The target is a cyclophilin-like domain-containing protein from Gallibacterium salpingitidis.

Target sequence: MKIEIDIERTQQKVIATLAEDNPSALAFYQQLPLTLTLKDYAGAEKISPALLKPLPSNTNGYEGKQGDITYYAPWGNLAIFYRDSAVGYATGLIYLGKVEQNLAALDNLNGEKVTIRQVK

Starting binder: SPDYSVRFRLGRKKGRKRILAQIDADDGDYYDFLLEQDDDGKFRVEVGGDEEVLDAEDAKELFVEEIEEAASEFDEIDKDEAVRMAEEAVEEMQ

Predicted complex (target, then binder):
Amino acid sequence: MKIEIDIERTQQKVIATLAEDNPSALAFYQQLPLTLTLKDYAGAEKISPALLKPLPSNTNGYEGKQGDITYYAPWGNLAIFYRDSAVGYATGLIYLGKVEQNLAALDNLNGEKVTIRQVK
Amino acid sequence: SPDYSVRFRLGRKKGRKRILAQIDADDGDYYDFLLEQDDDGKFRVEVGGDEEVLDAEDAKELFVEEIEEAASEFDEIDKDEAVRMAEEAVEEMQ
């Protein structure tokens, strides 16, 4: 499942792929388009506010890696890793997919609006 | 404005438990805080690039105090709530 992240201020586009056999990724894909404000977290992540519609989740964990698109169930937010996780393995972090193109467009965003869309 | 927050994430890296906290203001300012297990029952506290290794009780106390101090700088952040959240995170780390 291919998606596009459009950065309002810079007009840059980030291309990503969501995991096909992942119920959380499918639920996220089906909620698109979404307009979200992304903020920096710990110098490694761009995070959204809590999503209005929480994604399916479990108590499994994951260690975020550069380029990963994830969902942090305890706070209900999207987290896009532009660097490897500063916290390491985190319970409730769910892998959704990965950035394929133009990850660097996210490096200096803080408090920036993005629109996330399906690419068909 | 939707995005001022106190956020805590518990995790583990290279076998060491850690808490990563952030206090985020709307104007692009934020403070990062780390509490991490160290050797011999000690813990490392890191704030803004400054670090200190202390015994468990002192490290946990310092971590909460640094969060309280930083939260006090922002009118939109409930200081008492930030402290309560920090204390819960520290307890869960056990």

All structures and binding changes described here are computed, not measured.

## R7L

Binder Arg7, in strand 1, rests against target Ile47 and Trp75. How does R7L affect the predicted bound state?

Result: It is stabilised, and this variant becomes the parent. Leu7 touches target Tyr41 and Trp75, whose aromatic rings probably suit a compact hydrophobic neighbour. Binder Gln22 also gains a hydrogen bond to target Ala42's backbone.

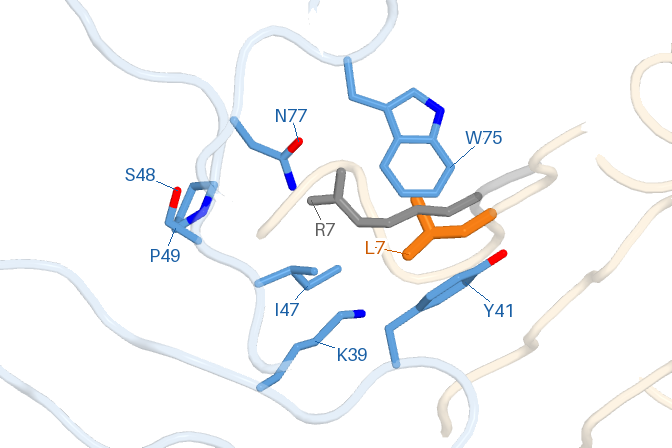
R7L, with the old side chain gray, the new one orange, and target residues including Tyr41, Ile47 and Trp75 blue. Dashes in these pictures mark polar contacts in a single prediction; the text follows the consensus of the predictions, so the two can differ.

## R12W

Binder Arg12, in strand 1, forms a backbone-to-backbone hydrogen bond with target Tyr89. Is R12W predicted to strengthen or weaken binding?

Result: Neither, so the parent stays. Trp12 keeps that bond, suggesting the main chain matters most here.

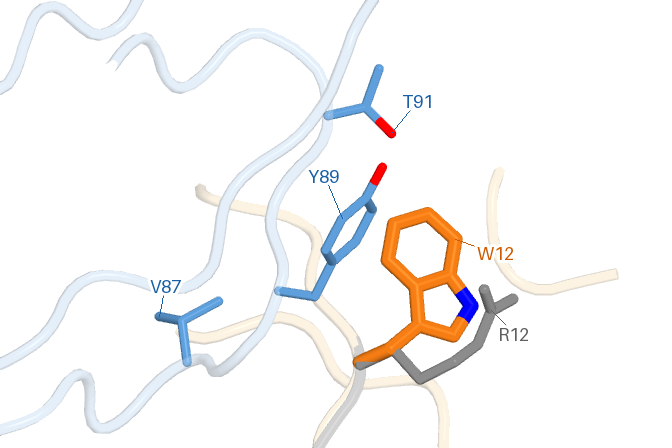
R12W beside target Val87, Tyr89 and Thr91.

## D32K

Binder Asp32, in strand 3, grazes target Ala42. Does D32K make the modelled binder bind better?

Result: Yes, predicted binding rises, and D32K is kept. Lysine's longer chain lies against target Ala42, while binder Tyr30 gains packing with target Asp40 and a hydrogen bond to Gly43's backbone. Removing negative charge near target Asp40 may also help.

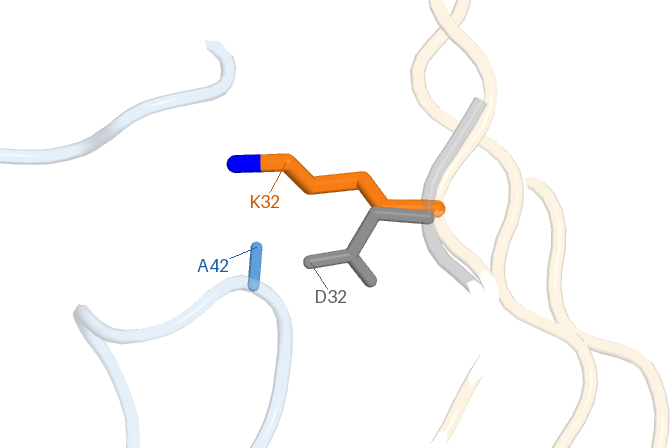
D32K beside target Ala42.

## L10F

Binder Leu10, in strand 1, only brushes target Val87, Tyr89 and Ala90. What does L10F do to the computed bound state?

Result: Its stability is about the same, and the parent stays. The ring makes only glancing contacts too. Binder Arg12 gains a backbone hydrogen bond with target Val87, while binder Tyr4 loses one with target Lys39.

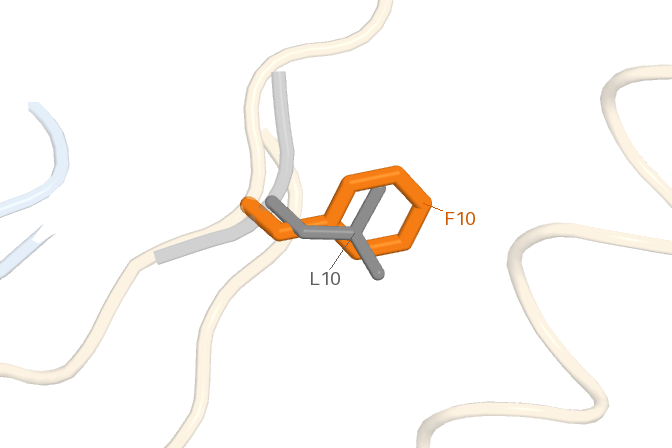
L10F, with no target residue close enough to draw.

## R9Y

Binder Arg9, in strand 1, lies against target Tyr41, Tyr72, Trp75 and Val87 and forms a salt bridge with Glu45. Should R9Y strengthen or weaken predicted binding?

Result: It is predicted to weaken it and is dropped. Tyr9 keeps much of the packing but offers target Glu45 only a neutral hydrogen bond, so the charge pair probably matters. Binder Lys13 and Gly28 also lose hydrogen bonds.

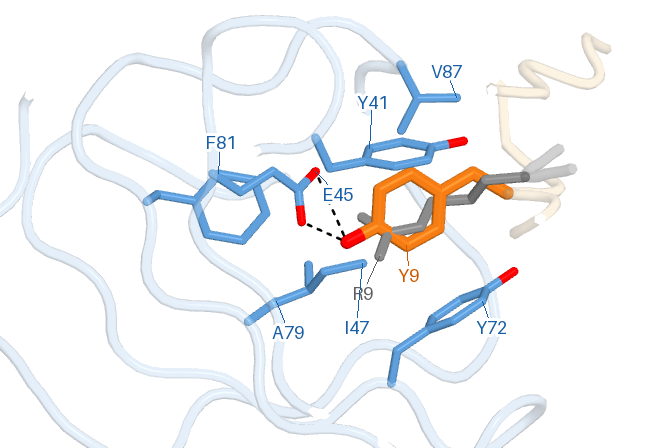
R9Y among target residues including Tyr41, Glu45, Tyr72 and Val87.

## G11M

Binder Gly11, in strand 1, lightly touches target Val87 and Tyr89. Does G11M improve predicted binding?

Result: No, it is far worse, and glycine stays. No reliable bound arrangement emerges. A plausible reason is that a large side chain crowds the close approach to the target loop.

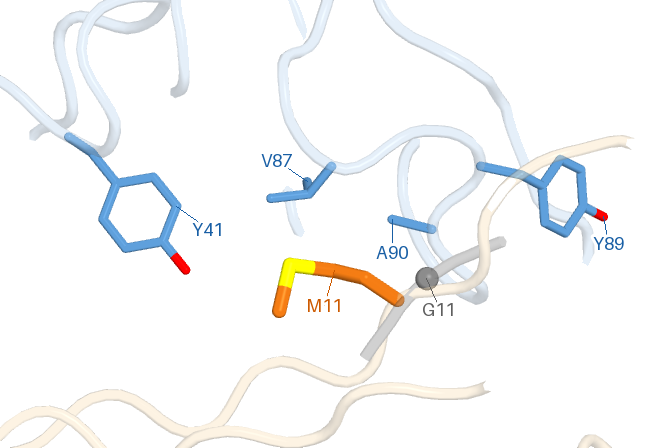
G11M beside target Tyr41, Val87, Tyr89 and Ala90.

## K13F

Binder Lys13, in strand 1, contacts target Gly88 and hydrogen-bonds to Ser85's backbone. How does the modelled bound state respond to K13F?

Result: It is about as stable, so lysine stays. Phe13 trades the hydrogen bond for added packing with target Val87, and binder Arg12 gains a backbone bond to that valine. These changes may cancel.

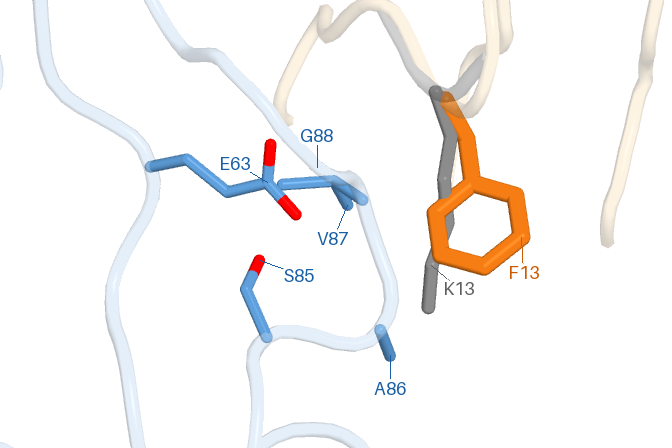
K13F beside target Glu63 and the loop from Ser85 to Gly88.

## Q22L

Binder Gln22, in strand 2, rests on target Tyr41 and hydrogen-bonds to the backbones of Asp40 and Ala42. Is Q22L expected to tighten or loosen binding?

Result: It is predicted to loosen it greatly and is discarded. The variant cannot be placed on the target with confidence. Leucine's side chain cannot hydrogen-bond, which probably leaves those backbone groups unsatisfied.

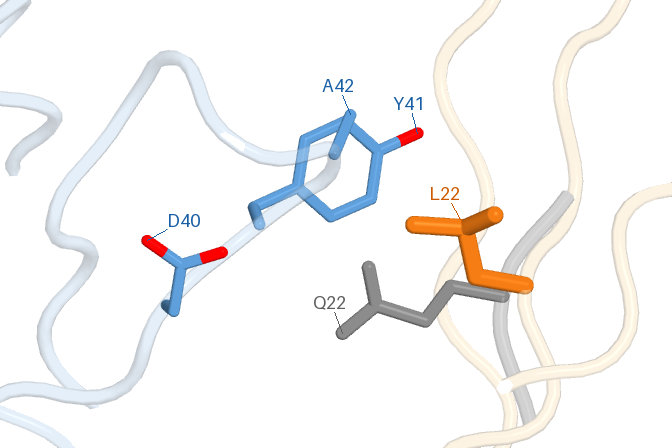
Q22L beside target Asp40, Tyr41 and Ala42.

## D24E

Binder Asp24, in strand 2, forms a salt bridge with target Lys39. Does D24E give better computed binding?

Result: No, it is worse, and aspartate stays. The salt bridge survives, but binder Gly28 loses its hydrogen bond to target Asn110, and binder Tyr30 loses its hold on target Asp40. The extra length may displace neighbouring strand 3.

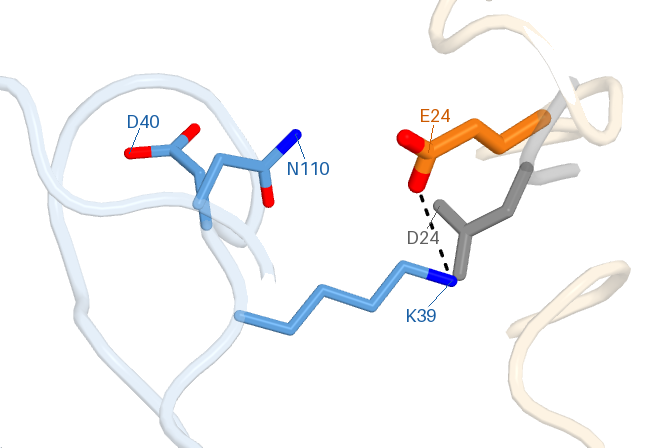
D24E beside target Lys39, Asp40 and Asn110.

## L20V

Binder Leu20, in strand 2, touches target Tyr41, Ala42, Ala86 and Val87, and its backbone hydrogen-bonds to Tyr41. What is the impact of L20V on the predicted bound state?

Result: It is greatly stabilised, and L20V joins the parent. Val20 gives up both alanines but keeps the other contacts, and binder Arg12 gains a backbone bond with target Val87. Smaller and well suited to strands, valine may let the surfaces fit more closely.

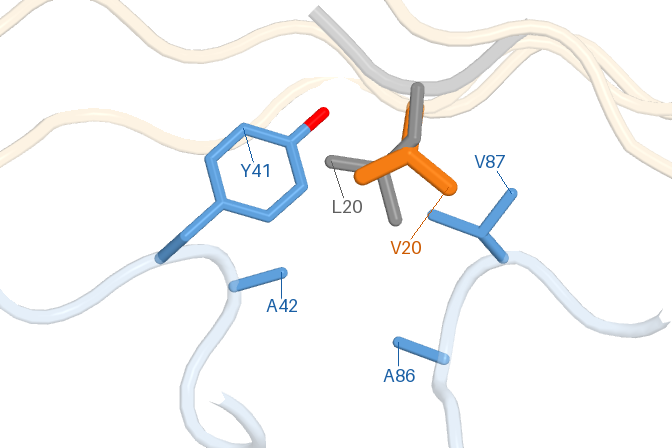
L20V among target Tyr41, Ala42, Ala86 and Val87.

## L10F with Val20

In this parent, binder Leu10 still skims target Val87, Tyr89 and Ala90. Does L10F now strengthen or weaken predicted binding?

Result: Neither, so leucine stays. Phe10 skims the same residues, apparently too peripheral for its ring to add much.

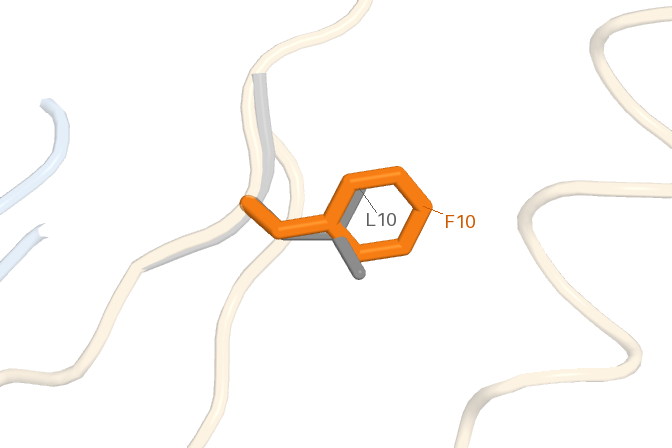
L10F in the Val20 parent, with no target residue near enough to show.

## Y4D, K42T and E76D

Binder Tyr4, in a loop, grazes target Lys39, while binder Lys42 (strand 4) and Glu76 (a loop) make no lasting target contact. Do Y4D, K42T and E76D together improve predicted binding?

Result: Yes, and all three are kept. Asp4's backbone hydrogen-bonds to target Lys39, and binder Arg9 gains a hydrogen bond to target Tyr72. Binder Thr42 and Asp76 remain off the interface. An acid near a lysine could help, but no substitution can be credited alone.

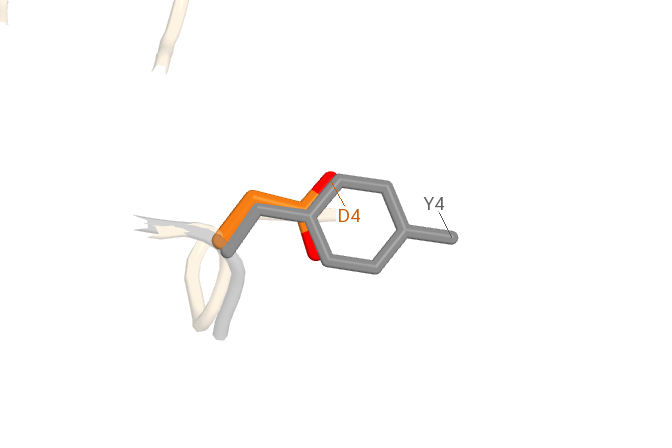
Y4D, with no target residue close enough to draw.

## A21G, G48D and D55E

Binder Ala21 (strand 2) and the loop residues Gly48 and Asp55 have no persistent target contact. How do A21G, G48D and D55E affect the modelled bound state?

Result: It is essentially unaltered, and the parent stays. Only Gly21 reaches the target, brushing Tyr41. Binder Arg9 loses its hydrogen bond to target Tyr72, suggesting that bond is not decisive.

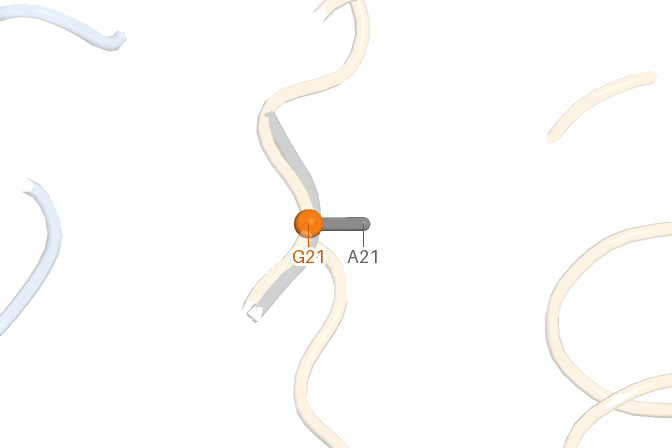
A21G, with no target residue near enough to show.

## R18V

Binder Arg18, in strand 2, lies against target Val87 and hydrogen-bonds to Ala86's backbone. Is R18V predicted to strengthen or weaken binding?

Result: It is predicted to weaken it, so arginine stays. Val18 still touches target Val87 but cannot supply the hydrogen bond, a likely cost. Binder Lys13 shifts from target Ser85 to Ala86, and binder Asp4 loses its bond to target Lys39.

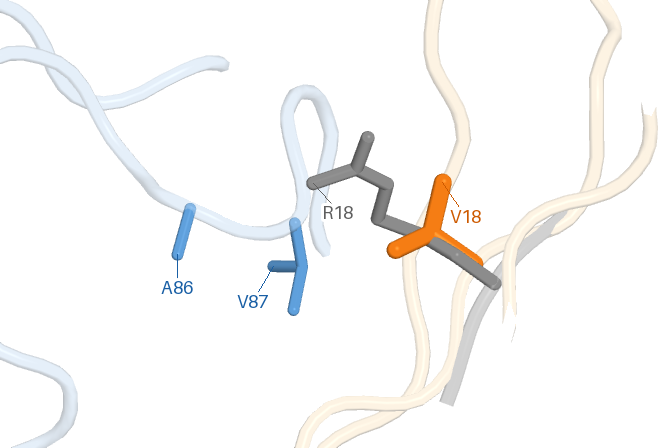
R18V beside target Ala86 and Val87.

## V64I

Binder Val64, in helix 1, does not engage the target. Does V64I raise predicted binding?

Result: No, it stays about the same, and valine remains. Ile64 is also off the interface, which probably explains the indifference.

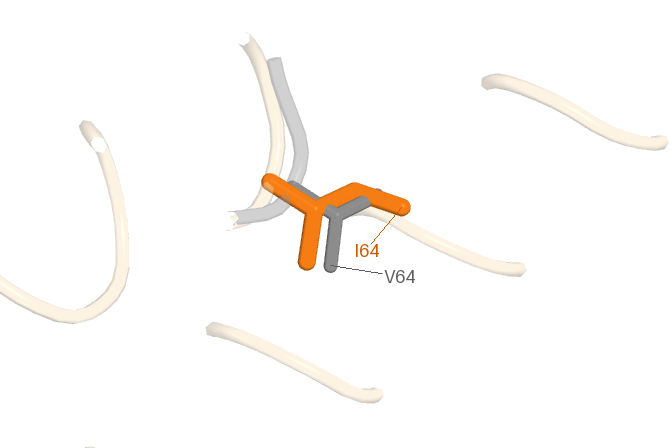
V64I, with no target residue close enough to draw.

## E73R

Binder Glu73, in helix 1, makes no sustained target contact. What does E73R do to the computed bound state?

Result: It is about as stable, and the parent stays. Arg73 finds no target partner either, so the reversed charge seems to matter little.

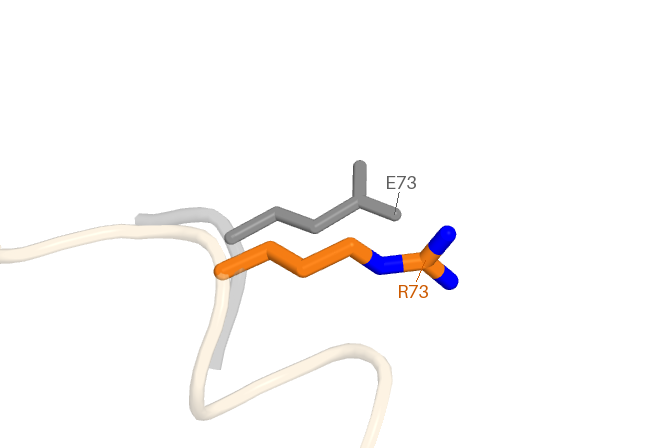
E73R, with no target residue near enough to show.

## What the target wants

The best design combines Y4D, R7L, L20V, D32K, K42T and E76D and is predicted to bind far better than the start.

Final binder: SPDDSVLFRLGRKKGRKRIVAQIDADDGDYYKFLLEQDDDGTFRVEVGGDEEVLDAEDAKELFVEEIEEAASEFDDIDKDEAVRMAEEAVEEMQ

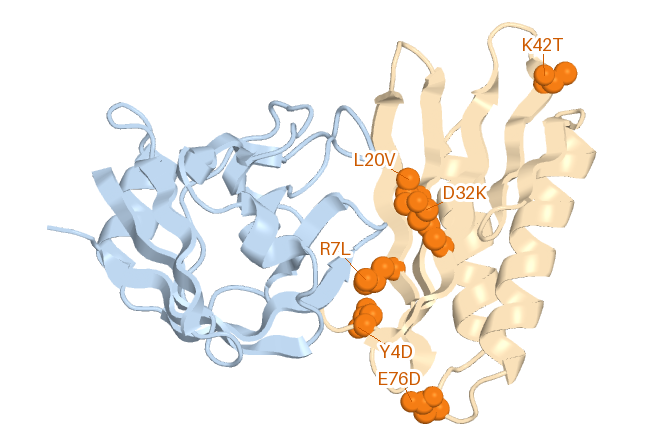
The final complex, with the target pale blue, the binder pale orange and the substituted side chains as orange spheres.

The predictions favor an interface carried mainly by binder strands 1 to 3. Compact hydrophobic side chains suit the area around target Tyr41, with binder Leu7 also meeting Trp75 and binder Val20 meeting Val87. Charged partners are favored too: binder Arg9 for target Glu45, and the short binder Asp24 for target Lys39.

The target's backbone is best served by hydrogen-bonding side chains: binder Gln22 for Asp40 and Ala42, binder Arg18 for Ala86, and binder Lys32 for Ala42 in the final model. Binder position 12 works through its own backbone, pairing with target Val87 and Tyr89.

The predictions disfavor bulk at binder position 11, tyrosine at 9, a longer acid at 24 and hydrophobic replacements at 18 or 22. Aromatic rings at 10, 12 or 13, and the substitutions tried in helix 1, bring no clear predicted gain.